The starting design is a 124-residue nanobody that sits against a strand, a helix and the adjoining loops of its target, a DUF2922 domain-containing protein from Companilactobacillus.

Target sequence: MKKLQLSFKTAAGKRRDLVLNYVKDDLDPLVVKNAMDKITASKIFEKDTVQLFAEVASAKYVQRTETEIFKTKLS

Starting design: QVQLVESGGGLVQPGGSLRLSCAASGFKEDELNRNWVRQPPGKGLEWVSAISSSGTNTYYADSVEGRFTIIRDNDKKMVYLQMTSLKTEDTAVYYCARVYEDRNEVHYLKLDPEGQGTQVTVSS

Predicted complex (target, then binder):
């Protein structure tokens, strides 16, 4: 299952990501960018007086794949 | 277990009003904000409104500003969407979603099928 990872810079210049589990896997880049711009403009993603999603940085689909080679050991 | 339950949808005429409810239970982690998103027929998701956990900050999409009001009652763990002056364009399934900080990862908006959404149909 693919996740959409939206990366932003905080108002303090650090990087923070918003991850969406329910997404189409072929979204138009302009649709994604527009959504991120709305998130930034909303200003509701704030913690300790710092805007977490102050500036759009990047977006990507992320998929984790595990291939088990063998399973014989505990934890 | 975390649950979000939407209710209050229905069939109304243009110009009518509805109040959607979002009940939450079983939360383990702090919530940054609660959101309403909607999916009109044959279209993608649209972010409609949001309210911060304290209730001090709100967001409204341009298409609903002035007509919809998001309300939070933290004592009852409820968030409402008061919709007035409804238009046919407001016809959609409305979903409640929350954003919360993962203990060691990024903040995220969860739209998983724990909620079925609530249908709002505006038709003459």
């Amino acid at each position: 299952m693919k996740k959409l990872q939206l990366s932003f810079k905080t108002a303090a210049g650090k990087r923070r990501d918003l991850v969406l589990n329910y997404v189409k896997d072929d979204l138009d880049p302009l649709v994604v960018k527009n959504a991120m711009d709305k998130i930034t403009a909303s200003k509701i993603f704030e913690k300790d007086t710092v805007q977490l999603f102050a500036e759009v940085a990047s977006a990507k689909y992320v998929q984790r794949t595990e291939t088990e080679i063998f399973k014989t050991k505990l934890s | 277990q975390v649950q979000l339950v939407e209710s209050g949808g229905g069939l109304v005429q243009p110009g009518g009003s509805l109040r959607l409810s979002c009940a939450a239970s079983g939360f383990k982690e702090d919530e940054l904000n609660r959101n309403w998103v909607r999916q009109p027929p044959g279209k993608g998701l649209e972010w409609v409104s949001a309210i911060s956990s304290s209730g001090t900050n709100t967001y409204y999409a341009d298409s609903v500003e002035g007509r919809f009001t998001i309300i939070r009652d933290n004592d009852k763990k409820m968030v409402y969407l008061q919709m007035t002056s409804l238009k046919t364009e407001d016809t959609a399934v409305y979903y409640c979603a929350r954003v919360y900080e993962d203990r060691n990862e990024v903040h995220y908006l969860k739209l998983d099928p724990e909620g079925q959404g609530t249908q709002v149909t505006v038709s003459s």

Every structure and outcome here is a computational prediction, and nothing comes from an assay. Numbering is sequential along each chain and follows no antibody scheme.

Binder His107 forms backbone hydrogen bonds with target Asp17 and Val19 and rests on target Leu52 and Phe53. Binder Tyr108 and Leu109 continue along the strand, meeting target Val19 and Leu20. Binder Asn33, Trp47, Ala50, Tyr59 and Val99 together cover a largely hydrophobic patch formed by target Ile39, Ser42, Ile44 and Phe45. Binder Leu32 leans on target Leu52, and binder Glu101 makes salt bridges to target Arg16 and Lys47. Each mutant is built on and compared with the working design, the best one so far.

Looking at Asn33→Tyr + Tyr59→Asn + Glu101→Trp today. Predicted call: reduces binding. The mutant has no reliable pose, so only the old contacts can be read. Trp101 cannot reproduce the salt bridges to target Arg16 and Lys47, Asn59 lacks the ring that lay by target Ser42, and Tyr33 brings extra bulk toward target Ile44 and Phe45. Any of these could contribute.

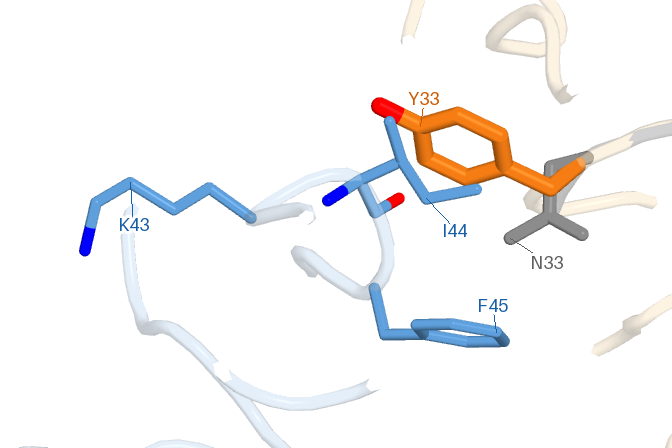
Asn33→Tyr laid onto the earlier pose, with the old side chain gray, the new one orange, and target Lys43, Ile44 and Phe45 blue. Only one of the repeated predictions is pictured each time, with dashes for its possible hydrogen bonds; a bond that most other predictions lack is treated as absent in the text.

Mutant: Thr58→Ser + His107→Trp + Asp112→Leu; predicted classification: affinity-reducing. Binder Thr58 and Asp112 only graze the target, whereas His107 both pairs with the strand and lies against target Leu52 and Phe53. A larger indole may fit that spot poorly, though no trustworthy pose emerges to confirm it.

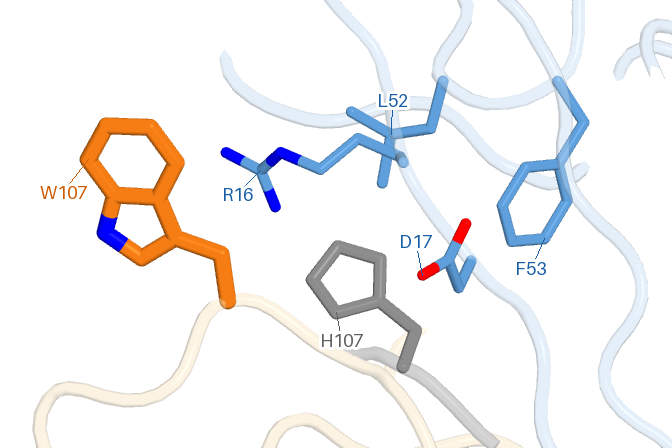
His107→Trp laid onto the earlier pose, among target Arg16, Asp17, Leu52 and Phe53.

Computed consequence of Leu32→Tyr + Tyr59→Ser + Leu111→Ile: weakened binding. The replacements enlarge the side chain on target Leu52, shrink the one on target Ser42 and reshape one that just brushes target Tyr22. Disturbed packing is plausible, but the mutant cannot be placed with confidence and the cause stays open.

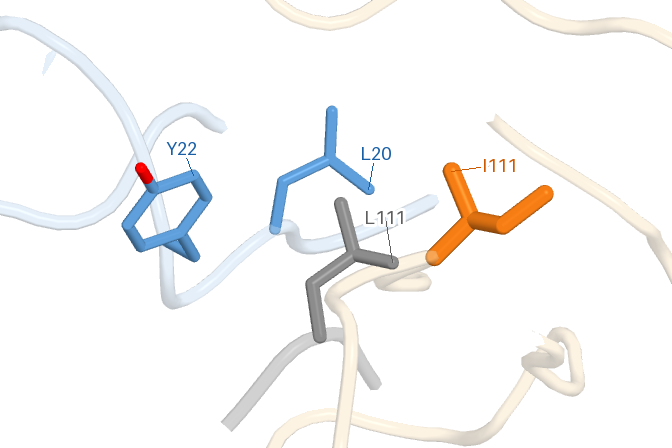
Leu111→Ile laid onto the earlier pose, near target Leu20 and Tyr22.

Looking at Val106→Thr + Leu111→Val + Asp112→Trp. Predicted call: leaves binding about the same. Val111 finds a hydrophobic partner in target Leu20. Thr106 exchanges faint contact with target Asp17 and Val19 for faint contact with target Arg16, and Trp112 finds no lasting partner despite its size. Little changes overall, and the starting design remains the working design.

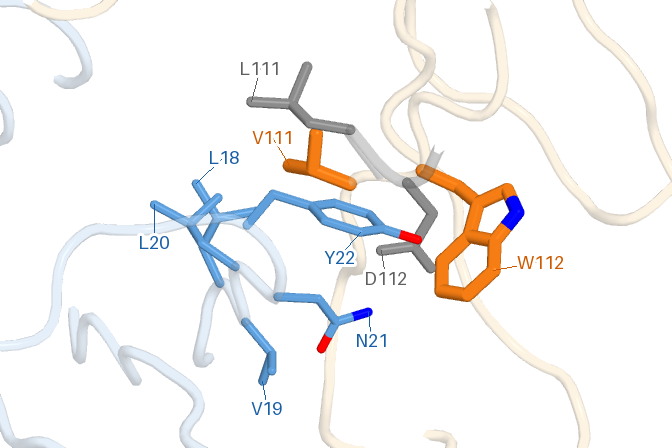
Leu111→Val + Asp112→Trp along target Leu18 to Tyr22, with the old binder laid onto the new pose.

Mutant: Glu101→Gln + Leu109→Tyr + Lys110→Tyr; predicted classification: strongly affinity-enhancing. Where Leu109 lay on target Leu20, Tyr109 takes the role His107 had, pairing its backbone with target Asp17 and Val19 and covering target Leu52 and Phe53. Tyr110 lies on target Val19, while the lysine had no stable partner. Gln101 gives up the salt bridges but hydrogen-bonds to target Lys47.

The binder loop appears to slide by two residues along the target strand, perhaps because tyrosine covers the hydrophobic site better than histidine. No single replacement can be credited, and all three enter the working design.

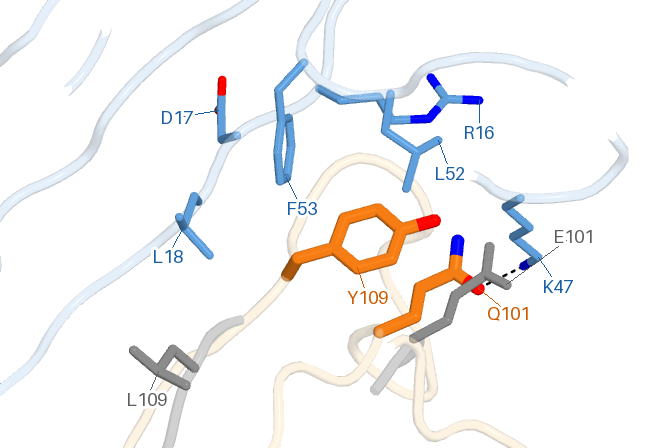
Leu109→Tyr + Glu101→Gln near target Arg16, Asp17, Lys47, Leu52 and Phe53, with the old binder laid onto the new pose.

Expected consequence of Leu32→Arg + Tyr59→Gln + Tyr109→Leu: greatly weakened binding. No dependable pose is found. Leu109 removes the aromatic ring beside target Leu52 and Phe53, Arg32 puts a charge where leucine met target Phe45 and Leu52, and Gln59 alters the contact with target Ser42. Loss of hydrophobic fit is a reasonable guess.

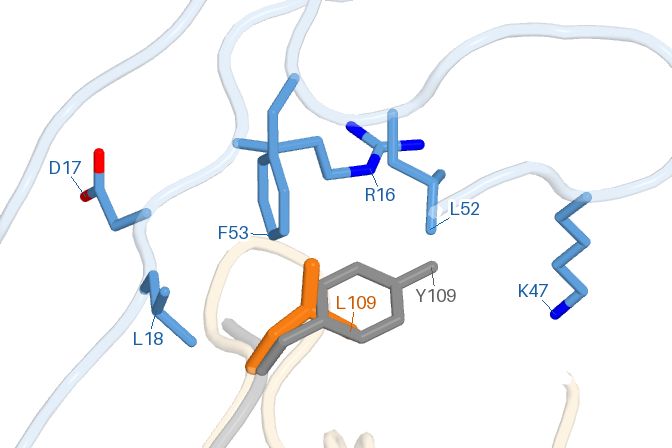
Tyr109→Leu beside target Asp17, Leu18, Leu52 and Phe53.

Looking at Tyr109→Phe + Tyr110→Ile + Asp112→Glu. Predicted call: sharply reduces binding. Phe109 keeps the strand pairing and hydrophobic contacts, and Glu112 stays marginal at target Asn21. Ile110, however, only skims target Val19 and its neighbours. Farther off, binder Asn33 loses target Phe45, and binder Trp47 and Tyr59 lose target Ser42. The ring at 110 may help seat the whole binder, although a role for the hydroxyl at 109 cannot be excluded.

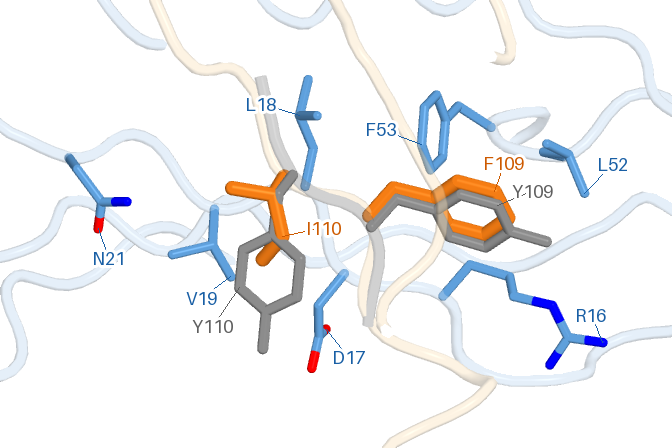
Tyr109→Phe + Tyr110→Ile with target Asp17, Val19, Asn21, Leu52 and Phe53.

Mutant: Leu32→Asn + Asn33→Phe + Val106→Asp; computed classification: affinity-reducing. Phe33 extends beyond target Phe45 to target Ile44, Glu46 and Leu52, and Asp106 gains a backbone hydrogen bond with target Arg16. In exchange, Asn32 drops the leucine's contacts with target Phe45 and Leu52, and binder Trp47 comes off target Ile44. The large ring may gain its contacts at its neighbours' expense.

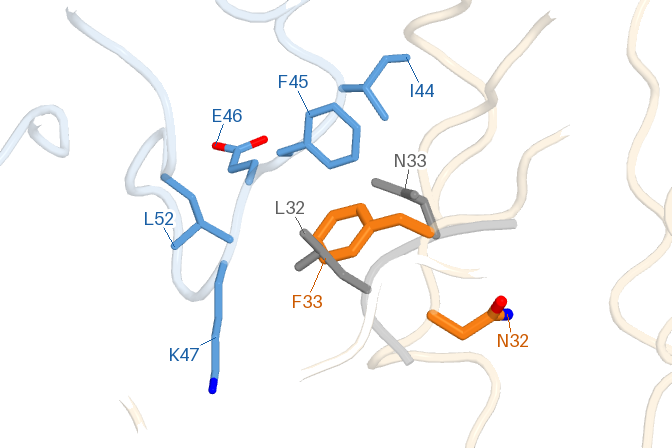
Asn33→Phe + Leu32→Asn facing target Ile44, Phe45, Glu46 and Leu52.

Modelled consequence of Leu32→Val + Asn57→Arg + Tyr109→Thr: much weaker binding. Val32 and Thr109 both shorten side chains that reached target Leu52, and Arg57 adds a long charged group near target Ile44 and Glu46. The pose is too uncertain to read, but threonine seems unlikely to cover what tyrosine did.

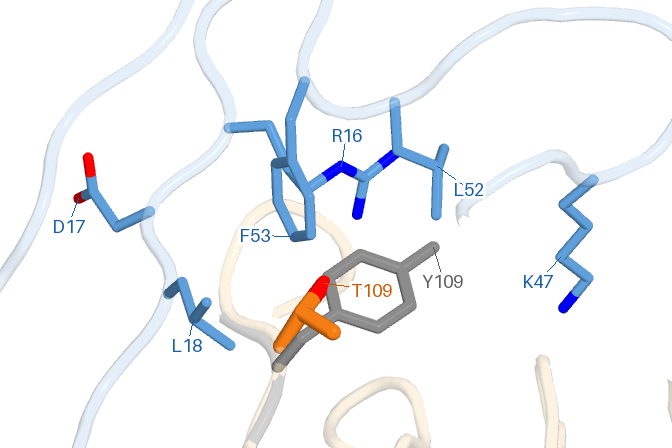
Tyr109→Thr beside target Asp17, Leu18, Leu52 and Phe53.

Looking at Ser52→Asp + Tyr110→Thr + Asp112→Glu today. Predicted call: greatly reduces binding. The complex has no convincing arrangement. Judging from the old contacts, Thr110 removes the ring from target Val19, and Asp52 brings a charge close to hydrophobic target Ile44. Either looks costlier than lengthening the peripheral acid at binder position 112.

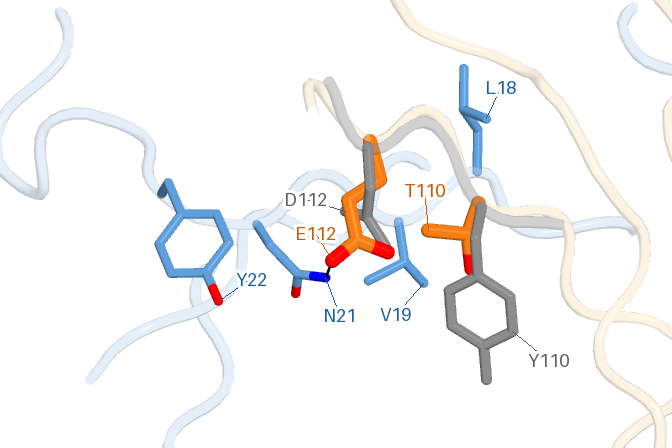
Tyr110→Thr + Asp112→Glu alongside target Leu18, Val19, Asn21 and Tyr22.

Mutant: His107→Asp + Tyr110→Asn + Asp112→Asn; predicted classification: strongly affinity-reducing. Asp107 keeps the backbone bond to target Asp17 and adds a salt bridge to target Arg16, while Asn112 gains hydrogen bonds to target Asn21. Asn110 hardly reaches target Val19. Polar contacts must compete with water, so these gains may be too small to repay the lost aromatic packing.

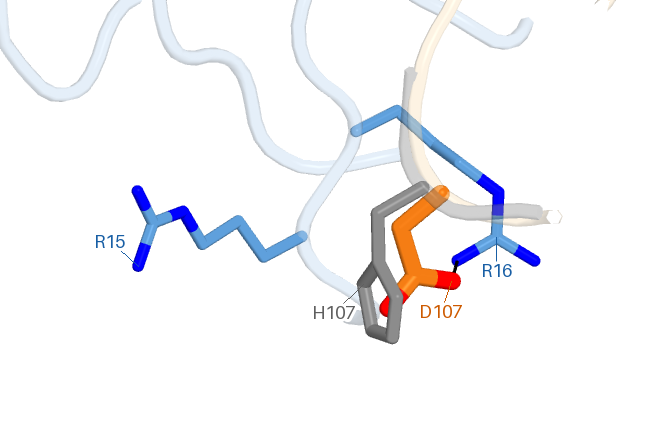
His107→Asp next to target Arg15 and Arg16.

Computed consequence of Tyr59→Thr + His107→Lys + Tyr108→Thr: strengthened binding. Thr59 keeps target Ser42 and adds target Ile44, Lys107 retains the backbone bond to target Asp17, and Thr108 lies on target Val19 instead of Asp17. Binder Leu45 now pairs its backbone with target Tyr22, and binder Ser52 closes on target Ile44. Meanwhile binder Leu32 leaves target Phe45 and Leu52, and binder Trp47 leaves target Ser42. The smaller threonines may let the nanobody body settle differently. All three replacements join the working design.

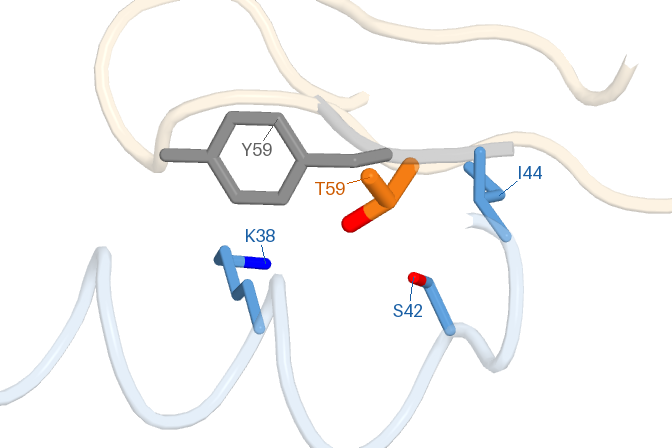
Tyr59→Thr by target Lys38, Ser42 and Ile44, with the old binder laid onto the new pose.

Looking at Ser52→Trp + Tyr110→Gln + Asp112→His. Predicted call: sharply reduces binding. Trp52 holds target Ile44 and adds target Glu46, and Gln110 still meets target Val19. His112 loses the hydrogen bond that Asp112 makes to target Asn21 in the working design. Glutamine may be a poorer partner for valine than a ring is, but the contacts do not account for so large a drop.

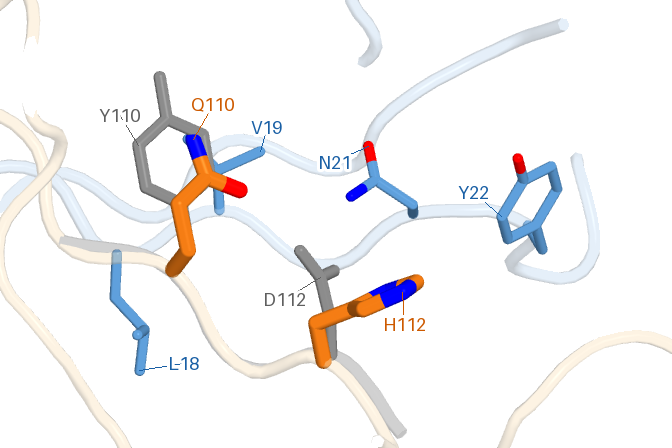
Tyr110→Gln + Asp112→His alongside target Leu18, Val19, Asn21 and Tyr22.

Mutant: Ser52→Tyr + Tyr109→Leu + Leu111→Trp; modelled classification: strongly affinity-reducing. Binder Tyr109 and Leu111 both pair with the target strand, so this mutant probably disturbs it twice: the ring on target Leu52 and Phe53 goes, and a bulky indole arrives at target Leu20. Tyr52 also adds bulk at target Ile44. Without a reliable pose, crowding remains a conjecture.

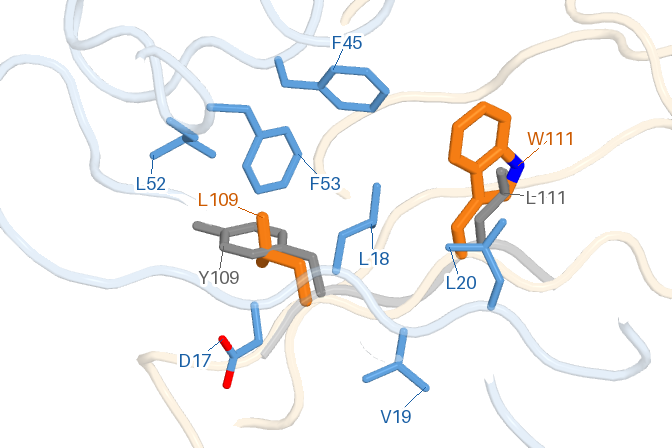
Tyr109→Leu + Leu111→Trp among target Asp17 to Leu20, Phe45, Leu52 and Phe53.

Predicted consequence of Ser52→Gly + Ser53→Arg + Leu111→Ile: strengthened binding. Ile111 preserves the backbone bond to target Val19 and touches target Leu18 as well as Leu20. Gly52 eases off target Ile44, Arg53 has no steady partner, and binder Thr108 loses target Val19. Beta-branched isoleucine suits a strand and may explain the gain, but it also appeared in a losing mutant before the loop shifted, so any benefit may depend on context. The working design takes all three.

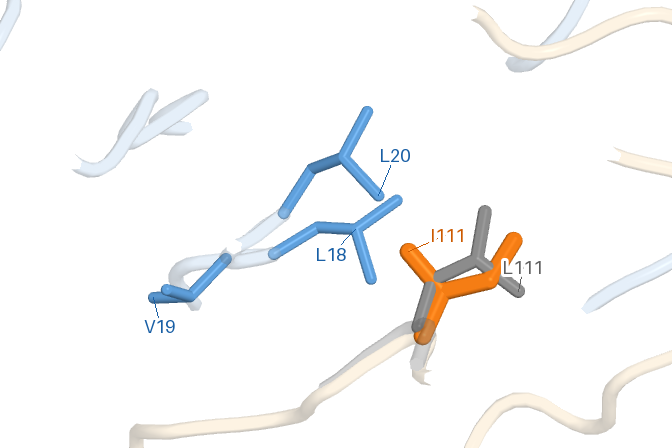
Leu111→Ile against target Leu18, Val19 and Leu20.

Looking at Gly52→Glu + Thr59→Asp + Val106→Glu. Predicted call: greatly reduces binding. Asp59 hydrogen-bonds to target Ser42 but loses the threonine's bond to the backbone of target Lys38. Glu52 and Glu106 stay at the fringes of target Ile44 and Arg16. Binder Leu45, Asn57 and Asp62 lose their polar links to target Tyr22, Ser42 and Lys38, respectively. The added acids seem to unsettle the binder body without earning a salt bridge.

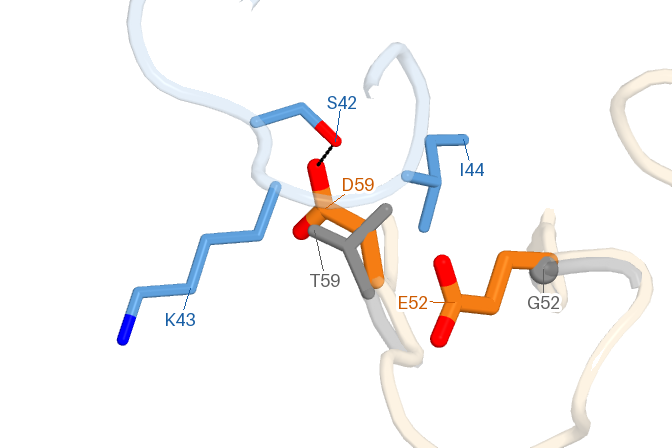
Thr59→Asp + Gly52→Glu near target Ser42, Lys43 and Ile44, with the old binder laid onto the new pose.

Mutant: Asn33→Ile + Val106→Pro + Asp112→Gln; predicted classification: affinity-enhancing. Ile33 covers target Ile44 as well as Phe45, Pro106 sits clear of the target, and Gln112 gives up the hydrogen bond to target Asn21. Binder Lys43 gains target Lys24 and binder Thr59 regains target Ile44, although binder Val99 loses target Leu18, Phe45 and Phe53. A medium-sized hydrophobe at 33 may fit better than the aromatics tried there, and proline may stiffen the loop. All three pass into the working design.

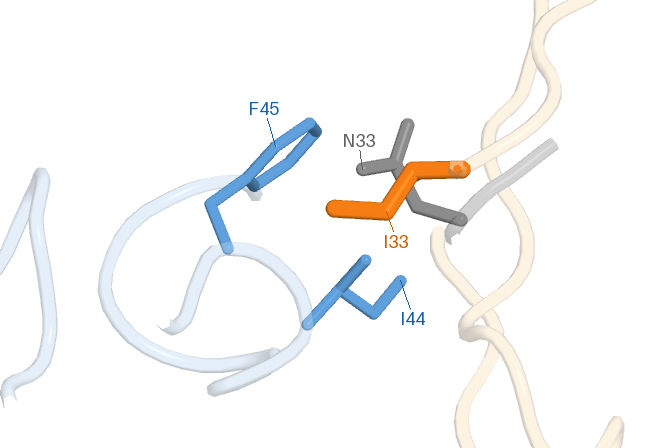
Asn33→Ile against target Ile44 and Phe45.

Expected consequence of Thr58→Ile + Tyr109→Asn + Tyr110→Trp: greatly weakened binding. Asn109 keeps the strand pairing and target Phe53 and adds a hydrogen bond to target Arg16, but loses target Leu52. Trp110 spreads across target Lys3, Val19 and Asn21. Ile58 remains peripheral, and binder Thr59 slips off target Ile44. Broader contact at 110 apparently cannot offset the thinner hydrophobic cover elsewhere.

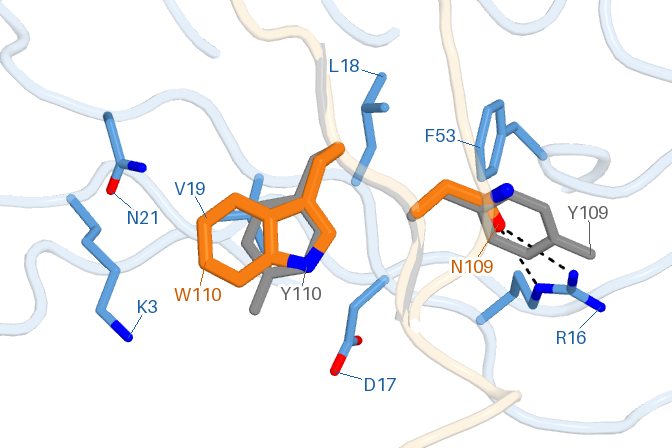
Tyr109→Asn + Tyr110→Trp with target Lys3, Arg16, Asp17, Val19, Asn21 and Phe53.

The best design overall is the working design completed by Asn33→Ile + Val106→Pro + Asp112→Gln, and it is predicted to bind far better than the start. It also carries Gly52, Arg53, Thr59, Gln101, Lys107, Thr108, Tyr109, Tyr110 and Ile111.

Final design: QVQLVESGGGLVQPGGSLRLSCAASGFKEDELIRNWVRQPPGKGLEWVSAIGRSGTNTTYADSVEGRFTIIRDNDKKMVYLQMTSLKTEDTAVYYCARVYQDRNEPKTYYIQPEGQGTQVTVSS

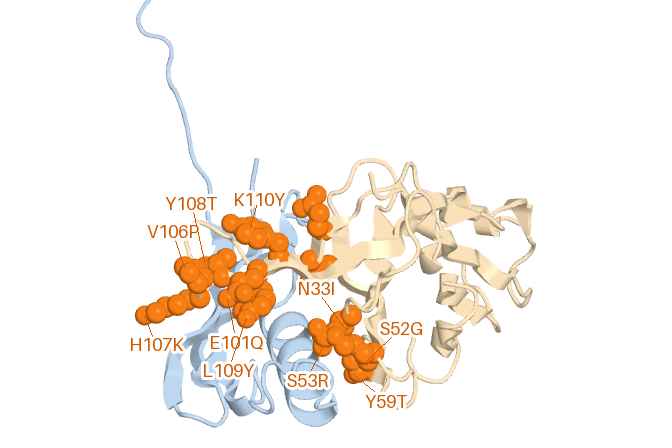
The whole final complex, with the target pale blue, the binder pale orange and side chains that differ from the start as orange spheres.

The predictions favor a binder loop that pairs with target Asp17 and Val19 through the backbones of positions 107, 109 and 111 and backs this with hydrophobic packing. That means tyrosine at 109 for target Leu52 and Phe53, tyrosine at 110 for target Val19, and a branched aliphatic residue at 111 for target Leu18 and Leu20. Around target Ser42, Ile44 and Phe45, they favor compact side chains such as binder Ile33 and Thr59.

In the favored pose, binder Trp47 rests on target Ala35 and Ile39, and binder Leu45 pairs with the backbones of target Tyr22 and Lys24. Polar groups meet the lysines: binder Glu46 at target Lys24, binder Asp62 and Glu65 at target Lys38, and binder Gln101 at target Lys47.

The predictions argue against replacing binder Tyr109 or Tyr110, placing aromatics at 33, bulky or acidic residues at 52 or an acid at 59, and trading hydrophobic cover for extra polar contacts. Because every mutant combines replacements, these preferences are inferred from patterns across mutants.